The target was a leucine-rich repeat protein from Perkinsela sp. CCAP 1560/4, and the sequence shown may be one domain of it. Repeats of this family typically stack into a curved solenoid. The binder was a nanobody, a single antibody domain that meets its target mainly through its CDR loops. Throughout this account, structures and effects on binding alike are computed inferences, not laboratory observations.

Target sequence: MFLVIACTIATVAGISGADDQQQIQTHCQRECMRKTVNERSAECLQLSSRRVNISDSNCCDWIGVTCLNQLILGIMWDGGTSVKIQSLAWLPASLVVVKIPGKWIRTNLETRLLPKKLRYVNFSRCGLYGPLELRDLPVALEELQLCKNNFTGEIRLTSLPPRMRIIDLERNEITRAFVSNDRLPGSLEKVDLFSTNGPRLVCLDEEEADRRIHLDKLYPKPRVY

Starting nanobody: EVQLQASGGGFVQPGGSLRLSCAASGYKNSNYNVGWFRQAPGKEREFVSAIIVIIITLTYYADSVKGRFTISRDNSKNTVYLQMNSLRAEDTATYYCAPLRGSGYIQNAESYAYWGQGTQVTVSS

Predicted complex (target, then binder):
């Protein structure tokens, strides 16, 4: 929050021209990335790249980072990339794809703080905990991979992003899921809620839950003959 | 580690259409990112279009081809296509496709590696 305000103030304080605006954007993006990972990881990601001028980096040469023009488009840090993530609240606003499975973060996930342009998120096995608010997911989101975390409480499948296709919440600690079949987006392919102890489905329209909602890992819902 | 081959070039009149193909040999994973570039004699290789197909499909175009060119992917054939419509004389070039490396700018040729042979597209009246 303060970083975004500070960048806005610098813009008003007399920076002009298209080149100056791009410099402000890349500065803000760089500071957001340095808040996302710890300092040691930022150094390692940049030093392992083929570009050697660290002081001029806008993070587009970091391992696993893909840019369009000067703005970060994607972050892909799989198990082969050594990175310590310290915050998910500062992901750069241009981000469309983020895949960081197995990066131990141990935080709540505030979905309202996710970049609005996100279409794909994978935070599986990240030690995430607490409640999960699906209504605040980015409007463009198509796929949400959150399996093997520690999310708790209730979730509501009644206000999903309109292009949502896949939600994987397998092996979490969710206790109830509220569903209304007519509120599910037509694009939806699968919602995986399997866990050892739940959750319970609460069907708000008093009908059997849509078959795309899975409670059993190994078996589809029973067929009616 | 994967080499992509561009094909489908030819001679075409202005306003005509042509479809280029980009196929991998020895690469089984259909989740690779492909960029199209073109180079006219005496000019630098310039960005045309890219498809980012890691997990979801993202498509990008140079301003000079937006609305005229369409990039697409057929996963069953492991092939990326560049449909070029409303062709102009300035589209005449050798067209190349290549996979994106693990980081960098999708519009910059140095972000790509393992360049294969190009295919010639000639637009003349």
């Amino acid at each position: 929050m303060f970083l975004v305000i500070a960048c806005t103030i610098a813009t008003v304080a007399g920076i002009s021209g298209a080149d100056d605006q791009q410099q402000i954007q890349t500065h803000c993006q760089r500071e957001c990335m340095r808040k996302t990972v710890n300092e040691r990881s930022a150094e390692c990601l940049q030093l392992s790249s083929r570009r050697v001028n660290i002081s001029d980096s806008n993070c587009c040469d970091w391992i696993g980072v893909t840019c369009l023009n000067q703005l970060i488009l994607g972050i892909m840090w799989d198990g082969g990339t050594s990175v310590k993530i310290q915050s998910l609240a500062w992901l750069p606003a241009s981000l469309v794809v983020v895949k960081i499975p197995g990066k131990w973060i141990r935080t709540n996930l505030e979905t309202r703080l996710l970049p609005k342009k996100l279409r794909y998120v994978n935070f599986s096995r990240c030690g995430l905990y607490g409640p999960l608010e699906l209504r605040d997911l980015p409007v463009a989101l198509e796929e949400l991979q959150l399996c093997k975390n520690n999310f708790t409480g209730e979730i509501r499948l009644t206000s999903l992003p309109p292009r949502m296709r896949i939600i994987d919440l397998e092996r979490n600690e969710i206790t109830r899921a509220f569903v209304s079949n007519d509120r599910l987006p037509g694009s939806l392919e699968k919602v995986d809620l399997f866990s050892t102890n739940g959750p319970r489905l609460v069907c708000l329209d008093e009908e059997e839950a849509d078959r795309r909602i899975h409670l059993d890992k190994l078996y589809p819902k029973p067929r009616v003959y | 580690e994967v080499q992509l081959q561009a094909s489908g070039g030819g001679f075409v009149q202005p306003g005509g259409s042509l479809r280029l193909s980009c196929a991998a040999s020895g690469y089984k994973n259909s989740n690779y990112n492909v960029g199209w570039f073109r180079q006219a004699p005496g000019k630098e290789r310039e960005f045309v279009s890219a498809i980012i197909v890691i997990i979801i499909t993202l498509t990008y175009y140079a301003d000079s081809v937006k609305g005229r060119f369409t990039i697409s992917r057929d996963n069953s054939k492991n092939t990326v296509y560049l449909q070029m419509n409303s062709l102009r004389a300035e589209d005449t070039a050798t067209y190349y496709c290549a996979p994106l490396r693990g980081s960098g700018y999708i519009q910059n040729a140095e972000s790509y590696a393992y360049w294969g042979q190009g295919t010639q597209v000639t637009v003349s009246s």

Residues are numbered sequentially along each chain as shown, not by an antibody scheme.

The modelled site on the target combined strands and loops. Its greasy part included V65, L68, M76, V96 and V97; K99, R119 and Y120 lay beside it, and C60, D61, C67, N69 and Q70 added polar groups and exposed backbone. In the starting binder, I54, I55, I56 and L58 of CDR2 covered M76, V96, V97, K99, R119 and Y120. Framework residue Y60 rested on the target's L68 and L73. In CDR3, G104 and I106 paired backbone to backbone with the target, Y105 and Q107 added side-chain contacts, and E110 formed a salt bridge with the target's R51. R101 sat close to the target's R50, a like charge.

The first mutant carried L58I, in CDR2. For binding to the target, the swap was predicted to be neutral, and the incumbent stayed. L58 had packed against the target's V96 and R119; I58 made only slight contact with V96, V97 and R119. The two side chains are equally greasy isomers, which may be why the looser fit cost little.

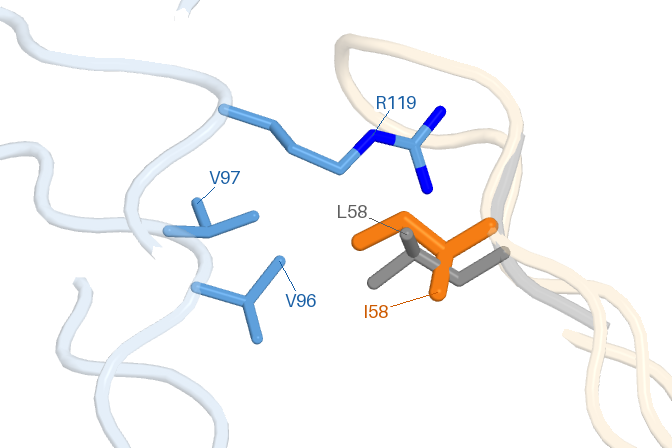
Binder swap L58I near target residues V96, V97 and R119, with the old side chain gray, the new one orange and the target's residues blue. Here and below, any dashes link polar atoms that lie close in one sampled model; a bond that most other predictions lack is treated as absent in the text.

The next mutant joined a CDR2 swap to a CDR3 swap, I56P + R101K. The model said the pair left the interface with the target intact, so the incumbent was kept. P56 still met the target's R119 and Y120 but lost V97, while L58 gained V97. K101 had no lasting contact, and it kept the positive charge that R101 had held near the target's R50. I54 and I55 also lost contacts, and the modelled contacts do not explain why this went unpunished.

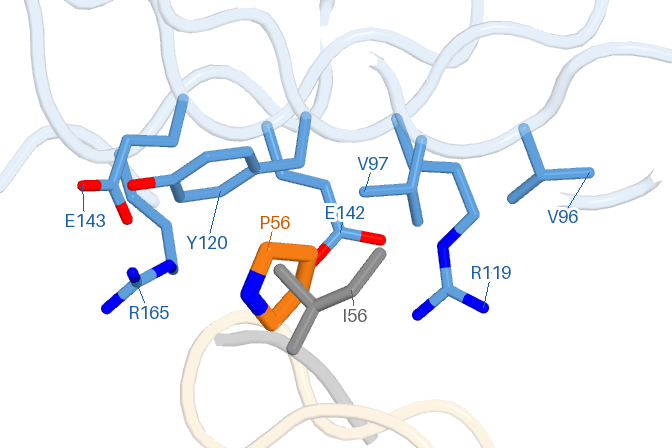
I56P, from the I56P + R101K mutant, near target residues V97, R119 and Y120.

Two CDR3 neighbors changed together in L100P + R101H. This binder was likely on par with the incumbent, which was retained. L100 had only grazed the target's T66, and P100 held no stable contact. H101 made a hydrogen bond from its backbone to the target's R51, while Y105 no longer packed on C67. The gain and the loss may have offset each other, though the pair cannot show what either swap did alone.

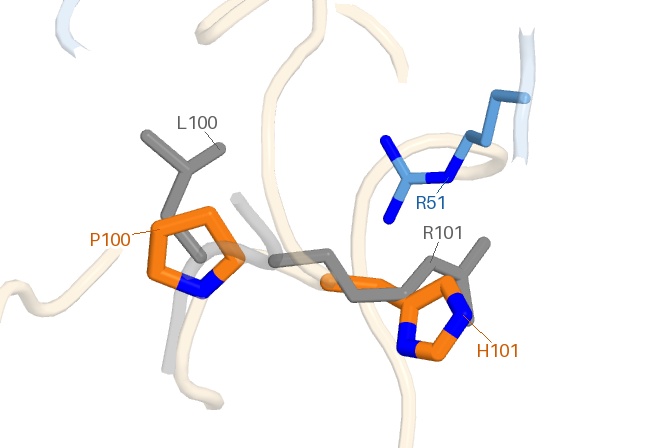
L100P + R101H near target residue R51, with the old binder laid onto the new pose.

E110Y replaced an acid in CDR3 with an aromatic residue. Following the swap, the binder was predicted to bind the target as strongly as before, and the incumbent remained. E110 had formed a salt bridge with the target's R51; Y110, which carries no charge to replace it, found no lasting partner. I106 also stopped packing on the target's L68. The salt bridge therefore appeared to contribute little to predicted binding.

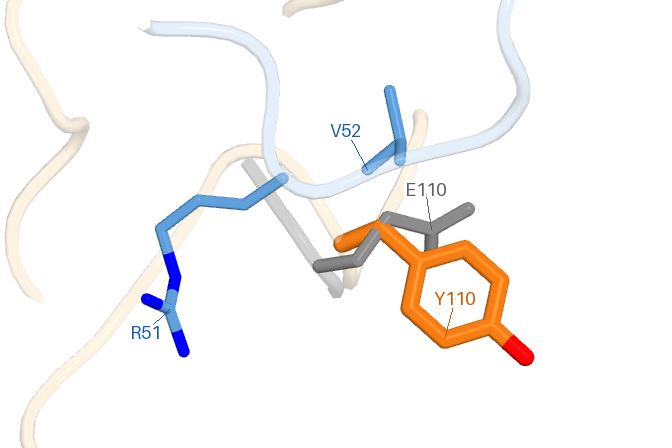
E110Y near target residues R51 and V52.

In Q107V, a polar CDR3 side chain became a greasy one. For binding to the target, the swap was predicted to be neutral and was not carried forward. Q107 had packed on the target's L68 and N69 and hydrogen-bonded to the backbone of N69. V107 cannot form that side-chain bond, but it still packed on N69, which may have softened the loss.

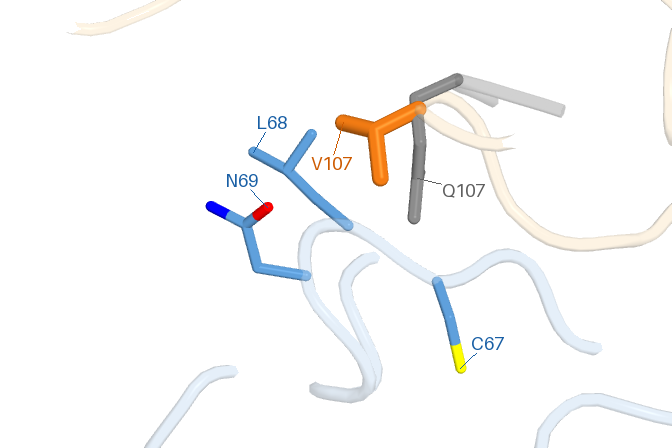
Q107V near target residues C67, L68 and N69.

I106P came next, also in CDR3. The model said it weakened the interface with the target, and the incumbent stood. I106 had paired backbone to backbone with the target's C67 and packed on L68; P106 only skimmed T66 and C67. Proline is poorly suited to backbone hydrogen bonding, a likely reason for the predicted loss. Contacts made by I56, G104 and Q107 also fell away.

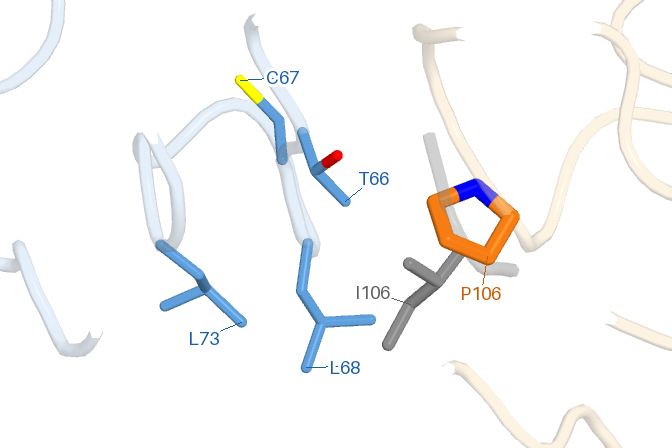
I106P near target residues T66, C67 and L68.

I54L exchanged one greasy CDR2 side chain for its isomer. The mutant was likely a better binder than the incumbent, and L54 was carried forward. I54 had packed on the target's M76 alone, whereas L54 reached T66, M76 and V97. In CDR3, S103 also gained packing and a hydrogen bond to the backbone of V65. The broader greasy contact probably helped, although I56, L58 and G104 each gave up a contact.

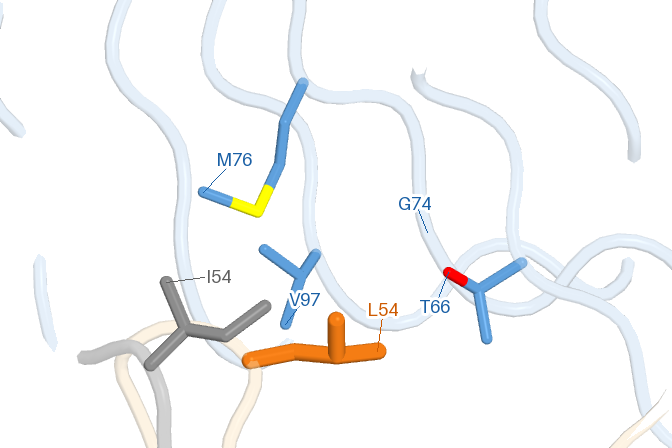
I54L near target residues T66, M76 and V97.

I56L made the same kind of exchange two residues along. Following it, the binder was predicted to bind as strongly as before, and I56 was kept. I56 then packed on the target's V97 and R119; L56 held both and added Y120. G104 lost its backbone pairing with V65, which may have balanced that small gain.

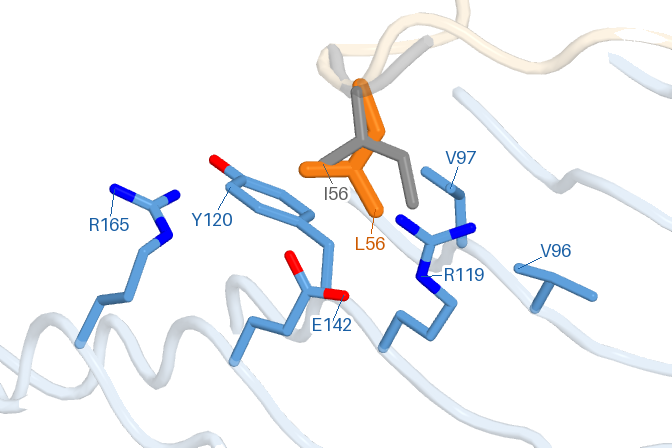
I56L near target residues V97, R119 and Y120.

G104R put a long, positively charged side chain into CDR3. For binding to the target, the swap was predicted to be neutral, so G104 stayed. G104 had paired through its backbone with the target's V65 and C67. R104 kept the C67 pairing, lost the one with V65, and packed on C60 and D61, where its charge suits the acid. S103 lost its contacts with V65, a plausible offset.

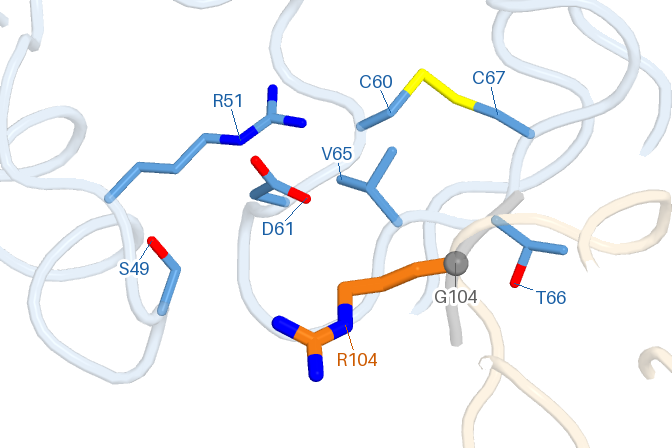
G104R near target residues C60, D61, V65 and C67.

The following mutant paired two CDR2 swaps, L54I + L58W. The model said the pair weakened the interface with the target, and the incumbent was unchanged. I54 kept the target's M76 and V97 but lost T66, while W58 packed on V96 and V97. The return to isoleucine at 54 undid a swap already predicted to help, so it probably contributed; the share due to W58 is unknown.

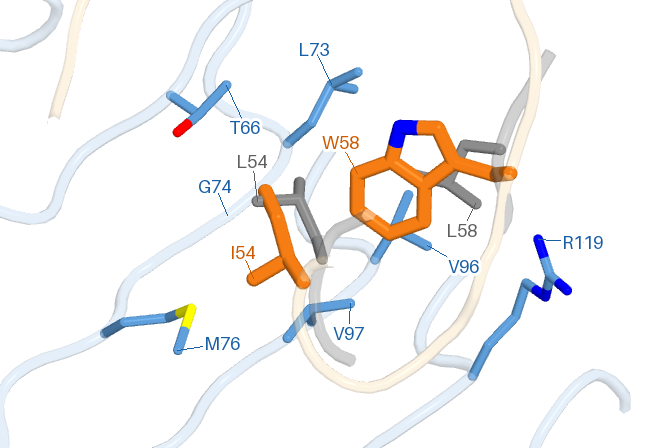
L54I + L58W near target residues T66, M76, V96 and V97.

L58T swapped a greasy CDR2 side chain for a smaller, more polar one. The mutant was likely a poorer binder than the incumbent, and L58 was kept. L58 had packed on the target's V96; T58 only brushed R119. Less greasy surface beside V96 is the probable cause.

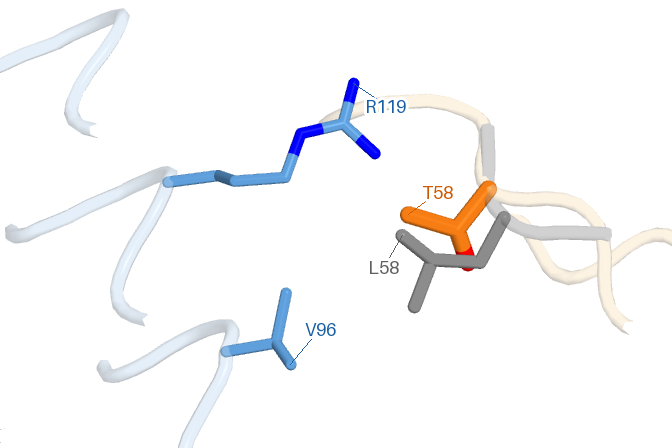
L58T near target residues V96 and R119.

Y105N replaced a large CDR3 aromatic with a small polar residue. Following the swap, the binder was predicted to bind the target more strongly, and N105 was carried forward. Y105 had hydrogen-bonded to the target's N58 and packed on C60 and Q70. N105 kept Q70, packed on C67, and used its side chain to hydrogen-bond to the backbone of N69. The compact amide may have suited this polar patch better, even though S103 lost its contacts with V65.

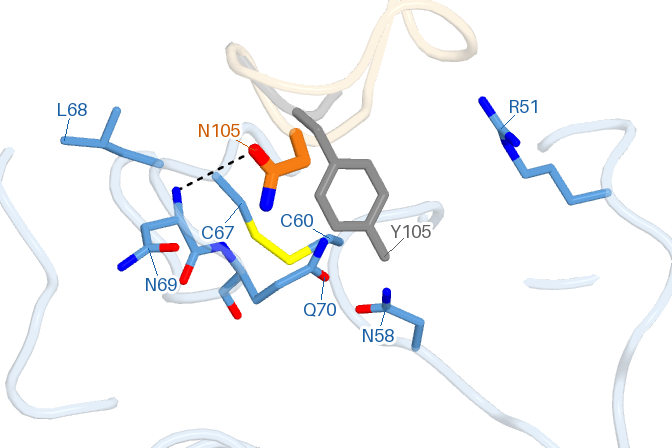
Y105N near target residues N58, C60, C67, N69 and Q70.

L54W + I55S changed adjacent CDR2 residues. For binding to the target, the pair was predicted to be beneficial, and both swaps were carried forward. L54 had packed on the target's T66, L73, M76 and V97; W54 held all four and added G74. I55 had packed on M76, K99 and Y120, whereas S55 packed on Y120 and hydrogen-bonded to K99 and Y120. Tryptophan's larger surface may have helped, but the two effects were not separated. N105 lost its bond to N69 here, so that bond was not needed for the predicted gain.

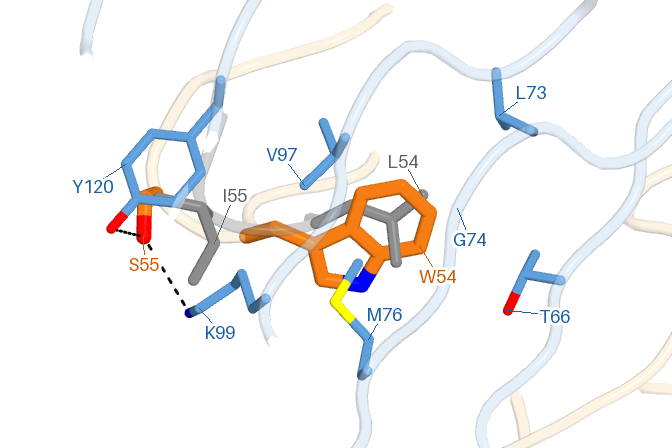
L54W + I55S near target residues G74, M76, V97, K99 and Y120.

L58P returned to the CDR2 position facing V96. The model said it weakened the interface with the target, and L58 stayed. L58 had packed on the target's V96 and R119, while P58 did little more than graze R119. Proline's smaller side chain probably covered too little of the site.

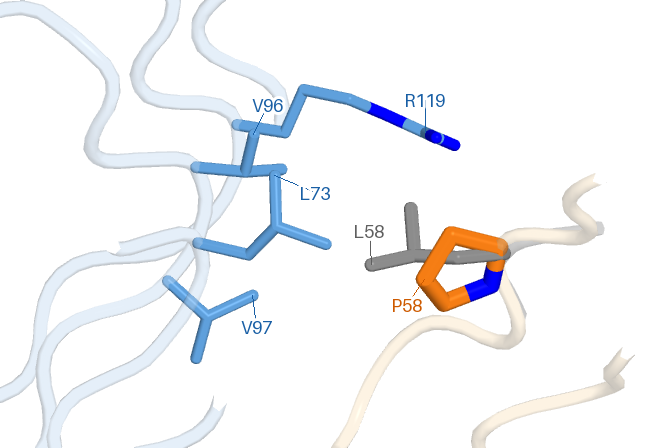
L58P near target residues V96, V97 and R119.

T57W + Q107S joined a CDR2 swap to one in CDR3. The mutant was likely a poorer binder than the incumbent, which was retained. W57 touched the target's R119 as lightly as T57 had. Q107 had packed on L68 and N69 and hydrogen-bonded to N69 through both its backbone and its side chain; S107 kept only a hydrogen bond to the N69 side chain. That shorter reach may have mattered, but W57 cannot be cleared of blame.

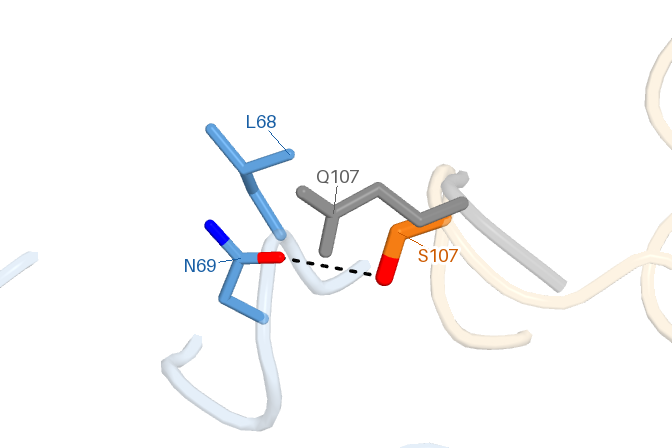
Q107S, from the T57W + Q107S mutant, near target residues L68 and N69.

N108S shortened a polar CDR3 side chain. Following it, the binder was predicted to bind as strongly as before, and N108 was kept. Both N108 and S108 made only marginal contact with the target's Q70, so there was little to lose. L58 did give up its packing on R119.

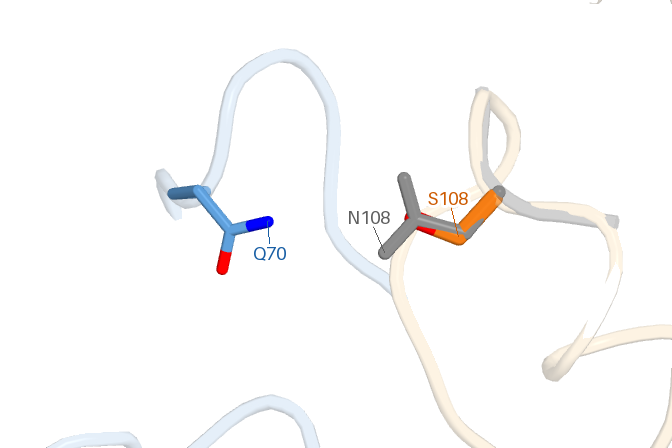
N108S near target residue Q70.

S55T added bulk to a small CDR2 side chain. For binding to the target, the swap was predicted to be neutral, and S55 remained. S55 had hydrogen-bonded to the target's K99 and Y120 and packed on Y120; T55 kept only the packing. Those two bonds thus did not appear decisive.

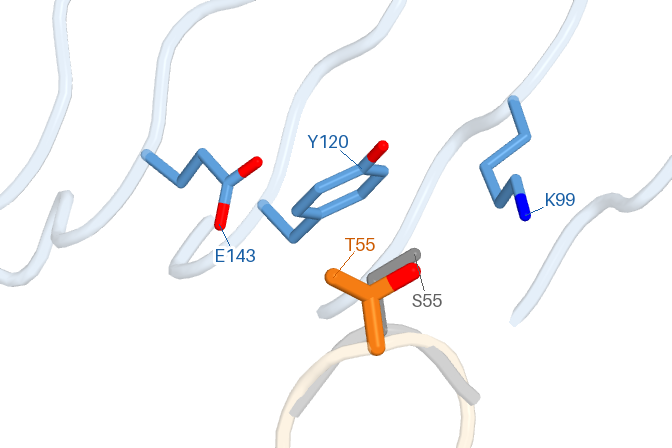
S55T near target residues K99 and Y120.

The overall best was the incumbent carrying L54W, reached from I54 by way of leucine, together with I55S and Y105N. It was predicted to be a far better binder than the starting design, with a confidently modelled interface.

Best nanobody: EVQLQASGGGFVQPGGSLRLSCAASGYKNSNYNVGWFRQAPGKEREFVSAIIVWSITLTYYADSVKGRFTISRDNSKNTVYLQMNSLRAEDTATYYCAPLRGSGNIQNAESYAYWGQGTQVTVSS

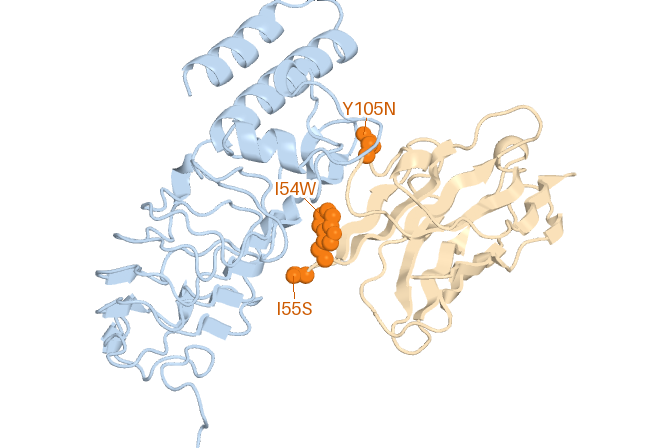
The whole complex, with the target pale blue, the binder pale orange, and the side chains changed from the start, W54, S55 and N105, as orange spheres.

For this target, the predictions favored a broad greasy contact from CDR2. Position 54 carried much of it: leucine was favored over isoleucine, and tryptophan, tested only alongside I55S, covered T66, L73, G74, M76 and V97. Position 58 wanted an aliphatic side chain beside V96 and R119. Leucine and isoleucine served about equally, while threonine and proline were disfavored; tryptophan fared poorly, but only in a pair. Position 56 accepted leucine, and proline in a pair, so its demands looked loose. At 55, serine and threonine performed alike, which suggests that a small side chain against Y120 is enough.

In CDR3, the predictions favored keeping I106, whose backbone paired with C67 and whose side chain met L68, and avoiding proline there. At 105, the small, polar asparagine was favored over tyrosine near C67, though its bond to N69 came and went. At 107, glutamine remained the safest choice: valine was tolerated, and serine was doubtful because it was tested only with T57W. Positions 104, 108 and 110 tolerated the single swaps tried, and the changes at 101, always made in pairs, carried no predicted penalty. The salt bridge between E110 and R51 is therefore a weak place to seek gains. The better course is to fill the greasy surface from 54 and 58, and to protect the backbone pairing at 106.